Q: What chemical problem does this site pose?

A: The target is a GOLD domain-containing protein from Rhizopogon, possibly just one domain of it. The site mixes a leucine-rich helix and exposed aromatic rings with glutamates and backbone polar groups, so a binder must cover greasy surface without stranding polar atoms. All structures and outcomes here are computed, not measured.

Q: The target sequence is: MTPLLQLLESQPYPDQNMLPATDIYNLANAARPSQYVSCMGFKIVGKDFTFEPVDEWRVEFHEGSIVTFELNRRRQSSGLYVSFKDGSLIVSEDAFAFSIKEDSPAGTYVIGIPNTEDVWATLSWDNNTPVIVQSHPDPHGPHPTTQLWLFEKVCRC

The starting binder, our first reference, is: GYEYEIEDAQVNLVGNTLILSFYVRVTSPDGEEKRLAAKLYANVDADGDVDDIEVAVNSDSPEFKAAAEAFIDERRDEYIADSRTLAKKYRAAQ

Co-folded model of the target and the binder:
Amino acid sequence: MTPLLQLLESQPYPDQNMLPATDIYNLANAARPSQYVSCMGFKIVGKDFTFEPVDEWRVEFHEGSIVTFELNRRRQSSGLYVSFKDGSLIVSEDAFAFSIKEDSPAGTYVIGIPNTEDVWATLSWDNNTPVIVQSHPDPHGPHPTTQLWLFEKVCRC
Amino acid sequence: GYEYEIEDAQVNLVGNTLILSFYVRVTSPDGEEKRLAAKLYANVDADGDVDDIEVAVNSDSPEFKAAAEAFIDERRDEYIADSRTLAKKYRAAQ
């Protein structure tokens, strides 16, 4: 048993069968789990973990499968949110209520614009590639992994 | 030579991705020490098997980043086996 496994075996493991709880997360794209939703100015981009610290998000779940994302800065409410304007994800003081739905495999999520077929996606390996909103033409069909998101809890140890 | 110590490890299984997060404390031959954030990403197949890991090390120092990456890469097969063990454990708990 390696030193890494010994450390991991001694630590409580959270129940992964529960829906994400309101908490602080890094948001990873399932197609590229090392690429995280982050701010670049007022733009929302995928940022590679290896180049610089990635942003943390206070994710609040609301009734009706609705979610908001507030930028977390040093344990303080920033008052800055992921929002949606003119077809694009942006940073704004005005929160936007996104839809959220668990997809397949379990523990992956689709984030979208309520009452539309439009969902978040990242389509490029490049650092600082925009997180975009695009249509999913078959709402009952499988979502590609570029449209699936992982909520990775931030360790405070 | 360089010296290494692994600290503060955490595991997440999110979808089919197993994420092992930890720090590597790296001490250079000159005595300079840095604590680098590292993550190992493993895709877990339907049987709970893991074939490979992707290594990510965060550092503003190319020297220390490369040292930590080399340390992890020398132990790649061990960490793949560890990831397989953890994936099967946590898949059985789901």

Take L20A/A37F/K39N. Binder L20 rests on target L8, A37 and K39 lie against target F49, and K39 forms a salt bridge with target E152. Is this variant predicted to be the better binder?

A: No, predicted far worse, with no reliable pose from which to read contacts. A smaller side chain at 20, a bulky ring at 37 and the loss of charge at 39 could each contribute.

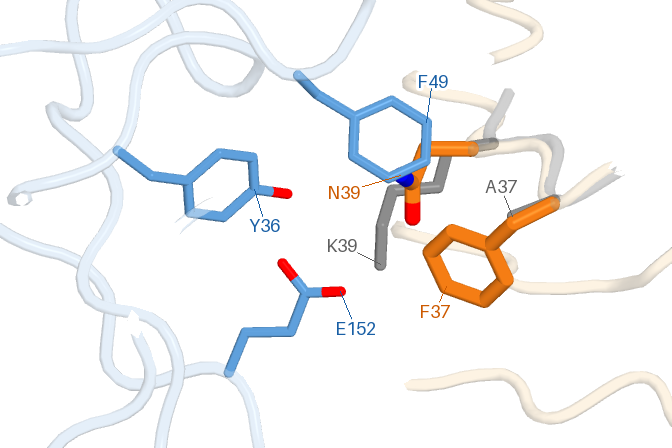
K39N and A37F laid onto the earlier pose near target Y36, F49 and E152, with old side chains gray, new ones orange and target residues blue. Here and below, any dashes link polar atoms that lie close in one sampled model; the text goes by what most predictions agree on, which may be fewer bonds.

Q: L86, in the binder's helix, contacts target L5 and L8. Is L86V expected to increase affinity?

A: Yes, an increase is expected, and this becomes the reference. V86 keeps L8, while binder T85 takes over L5. The shorter side chain may let the helix settle differently, though the contacts don't clearly explain the gain.

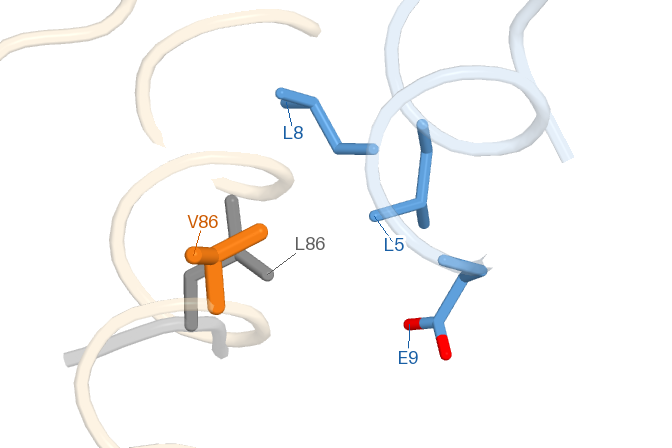
L86V with target L5, L8 and E9.

Q: Binder V14 touches target L150, T17 touches P33 and L150, and V86 touches L8. If we make V14P/T17W/V86L, do we lose predicted affinity?

A: No, we gain it, and all three edits carry forward. P14 stays on L150. W17 covers P33 and L150 and adds a hydrogen bond to the backbone of target A30. The restored L86 reclaims L5 from T85, and binder V11 leaves L8. An indole suits a greasy patch edged by a carbonyl, and proline may stiffen the loop, but neither effect is isolated.

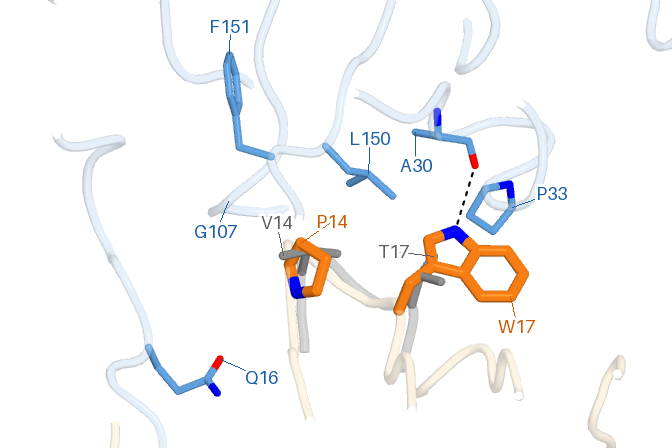
T17W and V14P with target A30, P33 and L150.

Q: Binder N12 lies against target E152 and hydrogen-bonds to the backbone of K153. Tag the prediction for N12L: better, worse or tie.

A: Worse, by a wide margin. L12 still meets E152, but the K153 bond disappears, and a new one between binder E54 and target S34 does not compensate. Leucine is similar in size, so the missing amide is the likely cause.

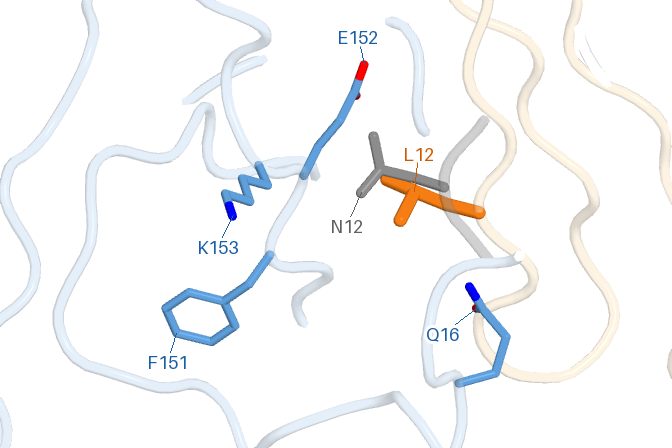
N12L with target F151, E152 and K153.

Q: Binder V11 sits on target P14, L13 grazes Q16, and V57 grazes F49 and T50. Is V11L/L13A/V57Y predicted to bind better?

A: No, predicted comparable, so the reference stands. L11 shifts to target Y13, while A13 and Y57 remain peripheral. Small contacts come and go elsewhere, perhaps cancelling out.

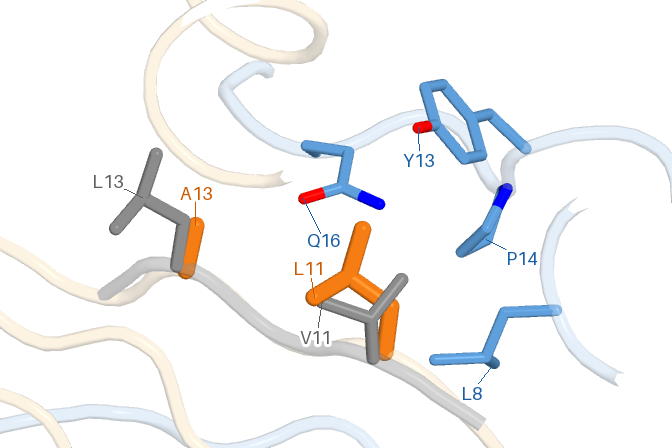
V11L and L13A with target Y13, P14 and Q16.

Q: Y79, in the binder's helix, covers target T2 and L4. Should Y79L raise affinity?

A: No; little change is expected, and Y79 stays. L79 holds L4 but lets go of T2, while binder I6 picks up target P3. The aromatic ring appears dispensable.

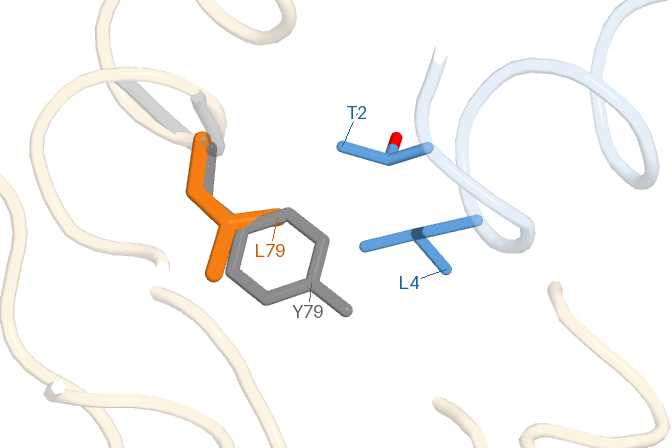
Y79L with target T2 and L4.

Q: Binder I6 contacts target L4 and L7, and L13 only brushes Q16. Does I6V/L13Q cost us affinity?

A: No, predicted affinity is kept, and so is the reference. V6 reaches only L4, and Q13 hydrogen-bonds to Q16. Either both changes are minor or the polar gain offsets the packing loss.

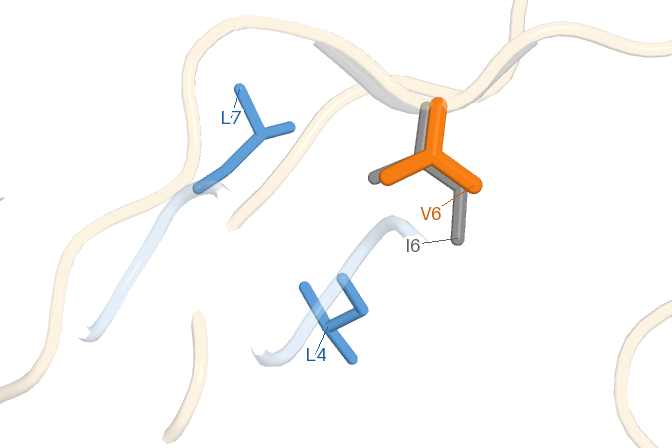
I6V with target L4 and L7.

Q: Binder I19 meets target E152. Y41 lies over target P33 and S34 and hydrogen-bonds to Y36, while Y90 contacts target Y13 and P14. Which predicted tag fits I19L/Y41L/Y90I: better, worse or tie?

A: Much worse. L19 keeps E152, but L41 retains only P33 and I90 only Y13. Binder N12 and N16 also lose their packing against target E152 and P105. The loss of Y41's reach and hydroxyl is a plausible cause, though the edits can't be separated.

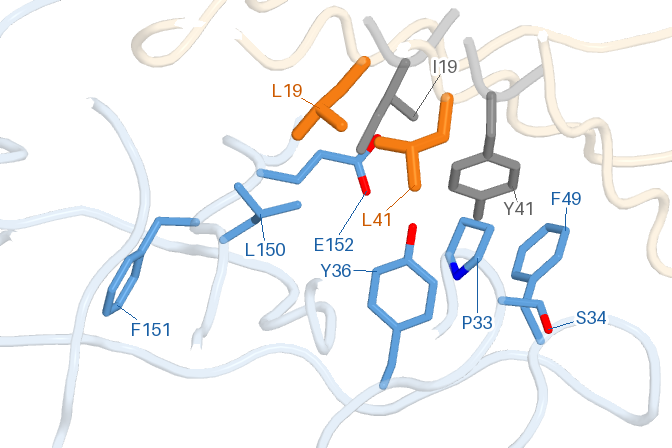
Y41L and I19L with target P33, S34, Y36 and E152.

Q: Binder V11 rests on target P14, A38 skims F49, and K39 joins F49 packing to the E152 salt bridge. Is V11W/A38V/K39L the better binder in the predictions?

A: No, it comes out far worse, without a trustworthy pose. As in the first variant, the charge at 39 is gone, but the added bulk at 11 or 38 could also disrupt the fit.

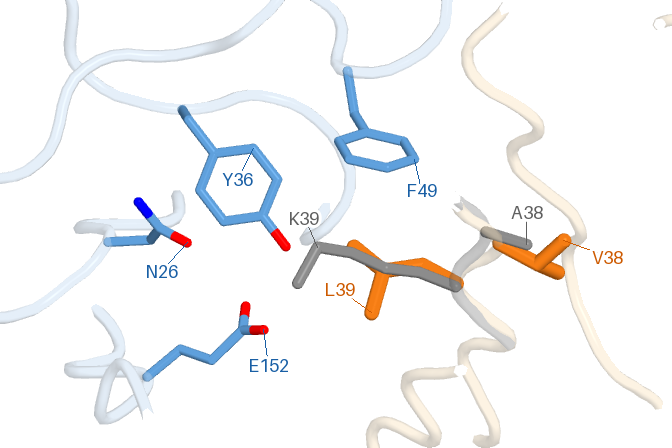
K39L and A38V laid onto the earlier pose near target Y36, F49 and E152.

Q: Back to binder Y79, on target T2 and L4. Is an affinity increase expected from Y79M?

A: No; it is expected to stay about level, and the edit is not adopted. M79 merely grazes T2, and binder I6 again picks up P3. With leucine also tolerated, this position probably contributes little.

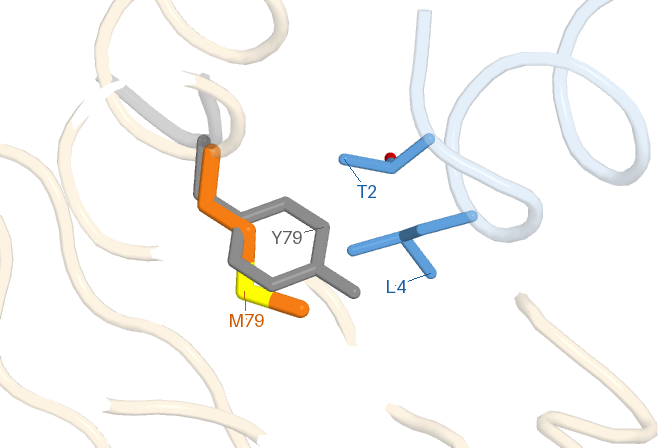
Y79M with target T2 and L4.

Q: D8, in a binder loop, has only a glancing contact with target L7. If we make D8Q, does predicted affinity fall?

A: No, it holds, and the reference is unchanged. Q8 just reaches L7 and C157, with small contact gains elsewhere. Charge seems to matter little at this rim position.

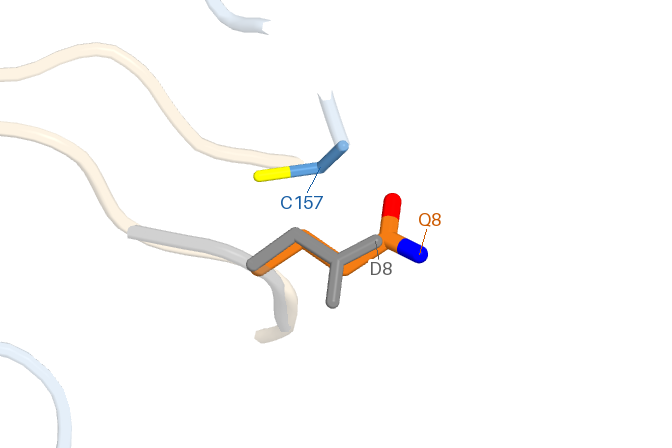
D8Q with target C157.

Q: Binder K39 lies along target F49 and pairs with E152. Is K39M tagged better, worse or tie by the predictions?

A: Worse, and greatly so. M39 preserves the F49 contact but cannot form the salt bridge. Methionine mimics lysine's hydrocarbon stem, so this single edit points to the charge: E152 is probably left partly covered without its partner. That also fits the asparagine and leucine variants at 39.

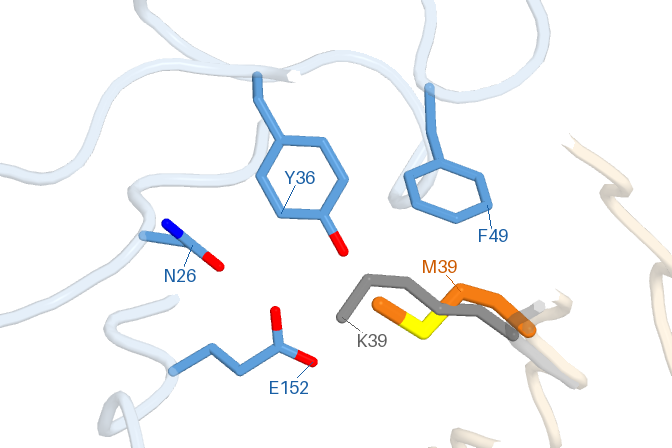
K39M with target Y36, F49 and E152.

Q: Binder N16 touches target P105, and K89 touches target Y13. Is N16D/K89R predicted to be the stronger binder?

A: No, predicted comparable, so neither edit is retained. D16 stays on P105, while R89 forms a salt bridge with target E9 and a hydrogen bond to Y13. These may be too exposed to water to add much, or D16 may offset them.

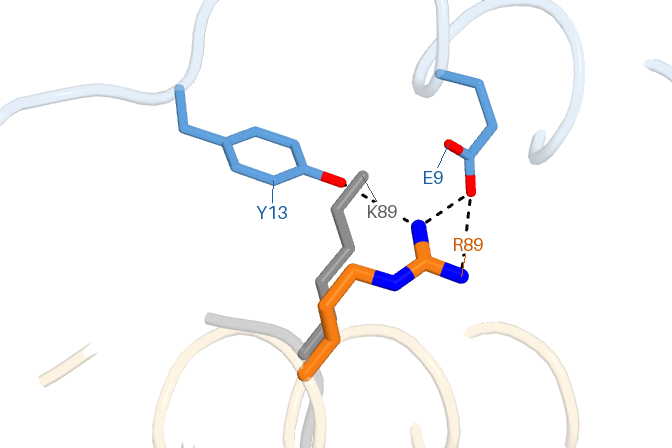
K89R with target E9 and Y13.

Q: Binder A37 skims target F49, and Y41 engages P33, S34 and Y36. N58 rests on F49 and hydrogen-bonds to the backbone of F49 and E52. Is A37V/Y41D/N58M expected to increase affinity?

A: No; a large decrease is expected, and no dependable pose emerges. D41 would remove the ring and bring negative charge to the region of target E152. Position 41 is a suspect again, but the other edits could share responsibility.

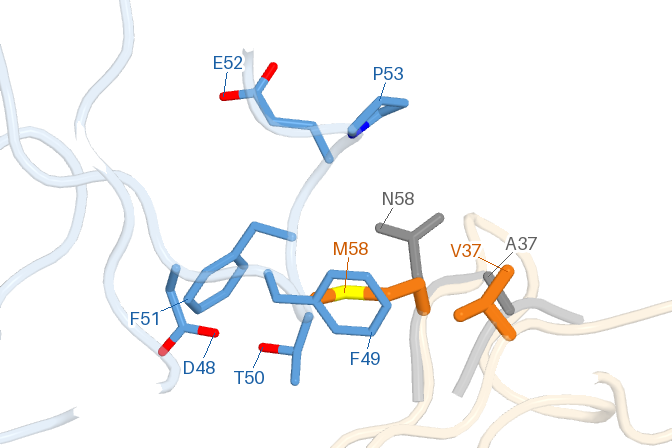
N58M and A37V laid onto the earlier pose near target F49, T50, E52 and P53.

Q: Binder N58 has those same contacts with F49 and E52, and Y90 lies on target Y13 and P14. Do we lose predicted affinity with N58M/Y90L?

A: No, we gain it, and this becomes the reference. M58 trades the backbone hydrogen bonds for packing across F49, T50, E52 and P53, a surface that may suit a long, flexible side chain. L90 contacts Y13 and Q16. Binder L86 also reaches Y13, and D82 bonds to the backbone of target T2. Neither edit can be credited alone, but tolerance of M58 suggests that A37V or Y41D drove the previous variant's drop.

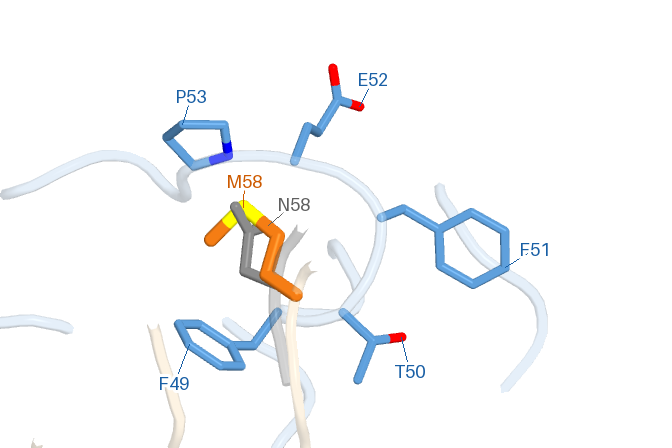
N58M with target F49, T50, E52 and P53.

Q: Which design is best overall?

A: That one, carrying V14P/T17W/N58M/Y90L relative to the start. It is predicted to bind far better than the starting binder, with a confidently modelled interface.

Its sequence is: GYEYEIEDAQVNLPGNWLILSFYVRVTSPDGEEKRLAAKLYANVDADGDVDDIEVAVMSDSPEFKAAAEAFIDERRDEYIADSRTLAKKLRAAQ

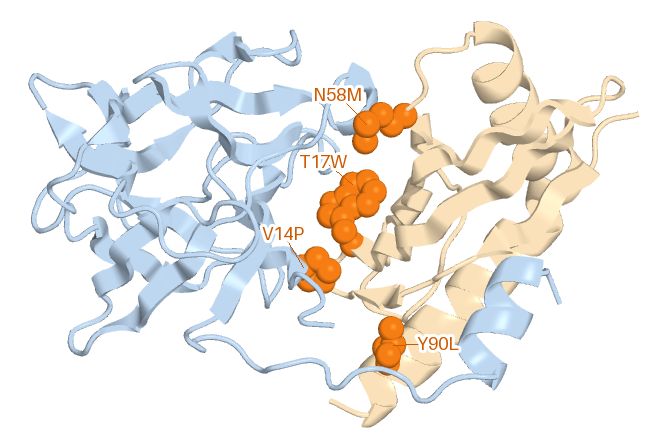
The final complex, with the target pale blue, the binder pale orange and side chains that differ from the start as orange spheres.

Q: What does this target want from a binder?

A: The predictions most clearly favor two polar anchors: a positive side chain at binder 39 for target E152, and an amide at 12 for the backbone of K153. They also favor keeping Y41 against target P33, S34 and Y36, though that evidence comes from combined edits.

Around these they favor nonpolar cover. Binder I6, L20, F22 and an aliphatic residue at 86 meet the target's leucine-rich helix. The pairs P14/W17, at target L150 and P33, and M58/L90, at target F49 and Y13, each belong to an improved variant. Binder positions 8, 13, 57 and 79 tolerate the changes tried without benefiting.

The predictions disfavor replacing either polar anchor with a hydrophobic residue, even one of similar size. Enlarging A37 or A38 also calls for caution, since those edits appear only in combinations with no reliable pose.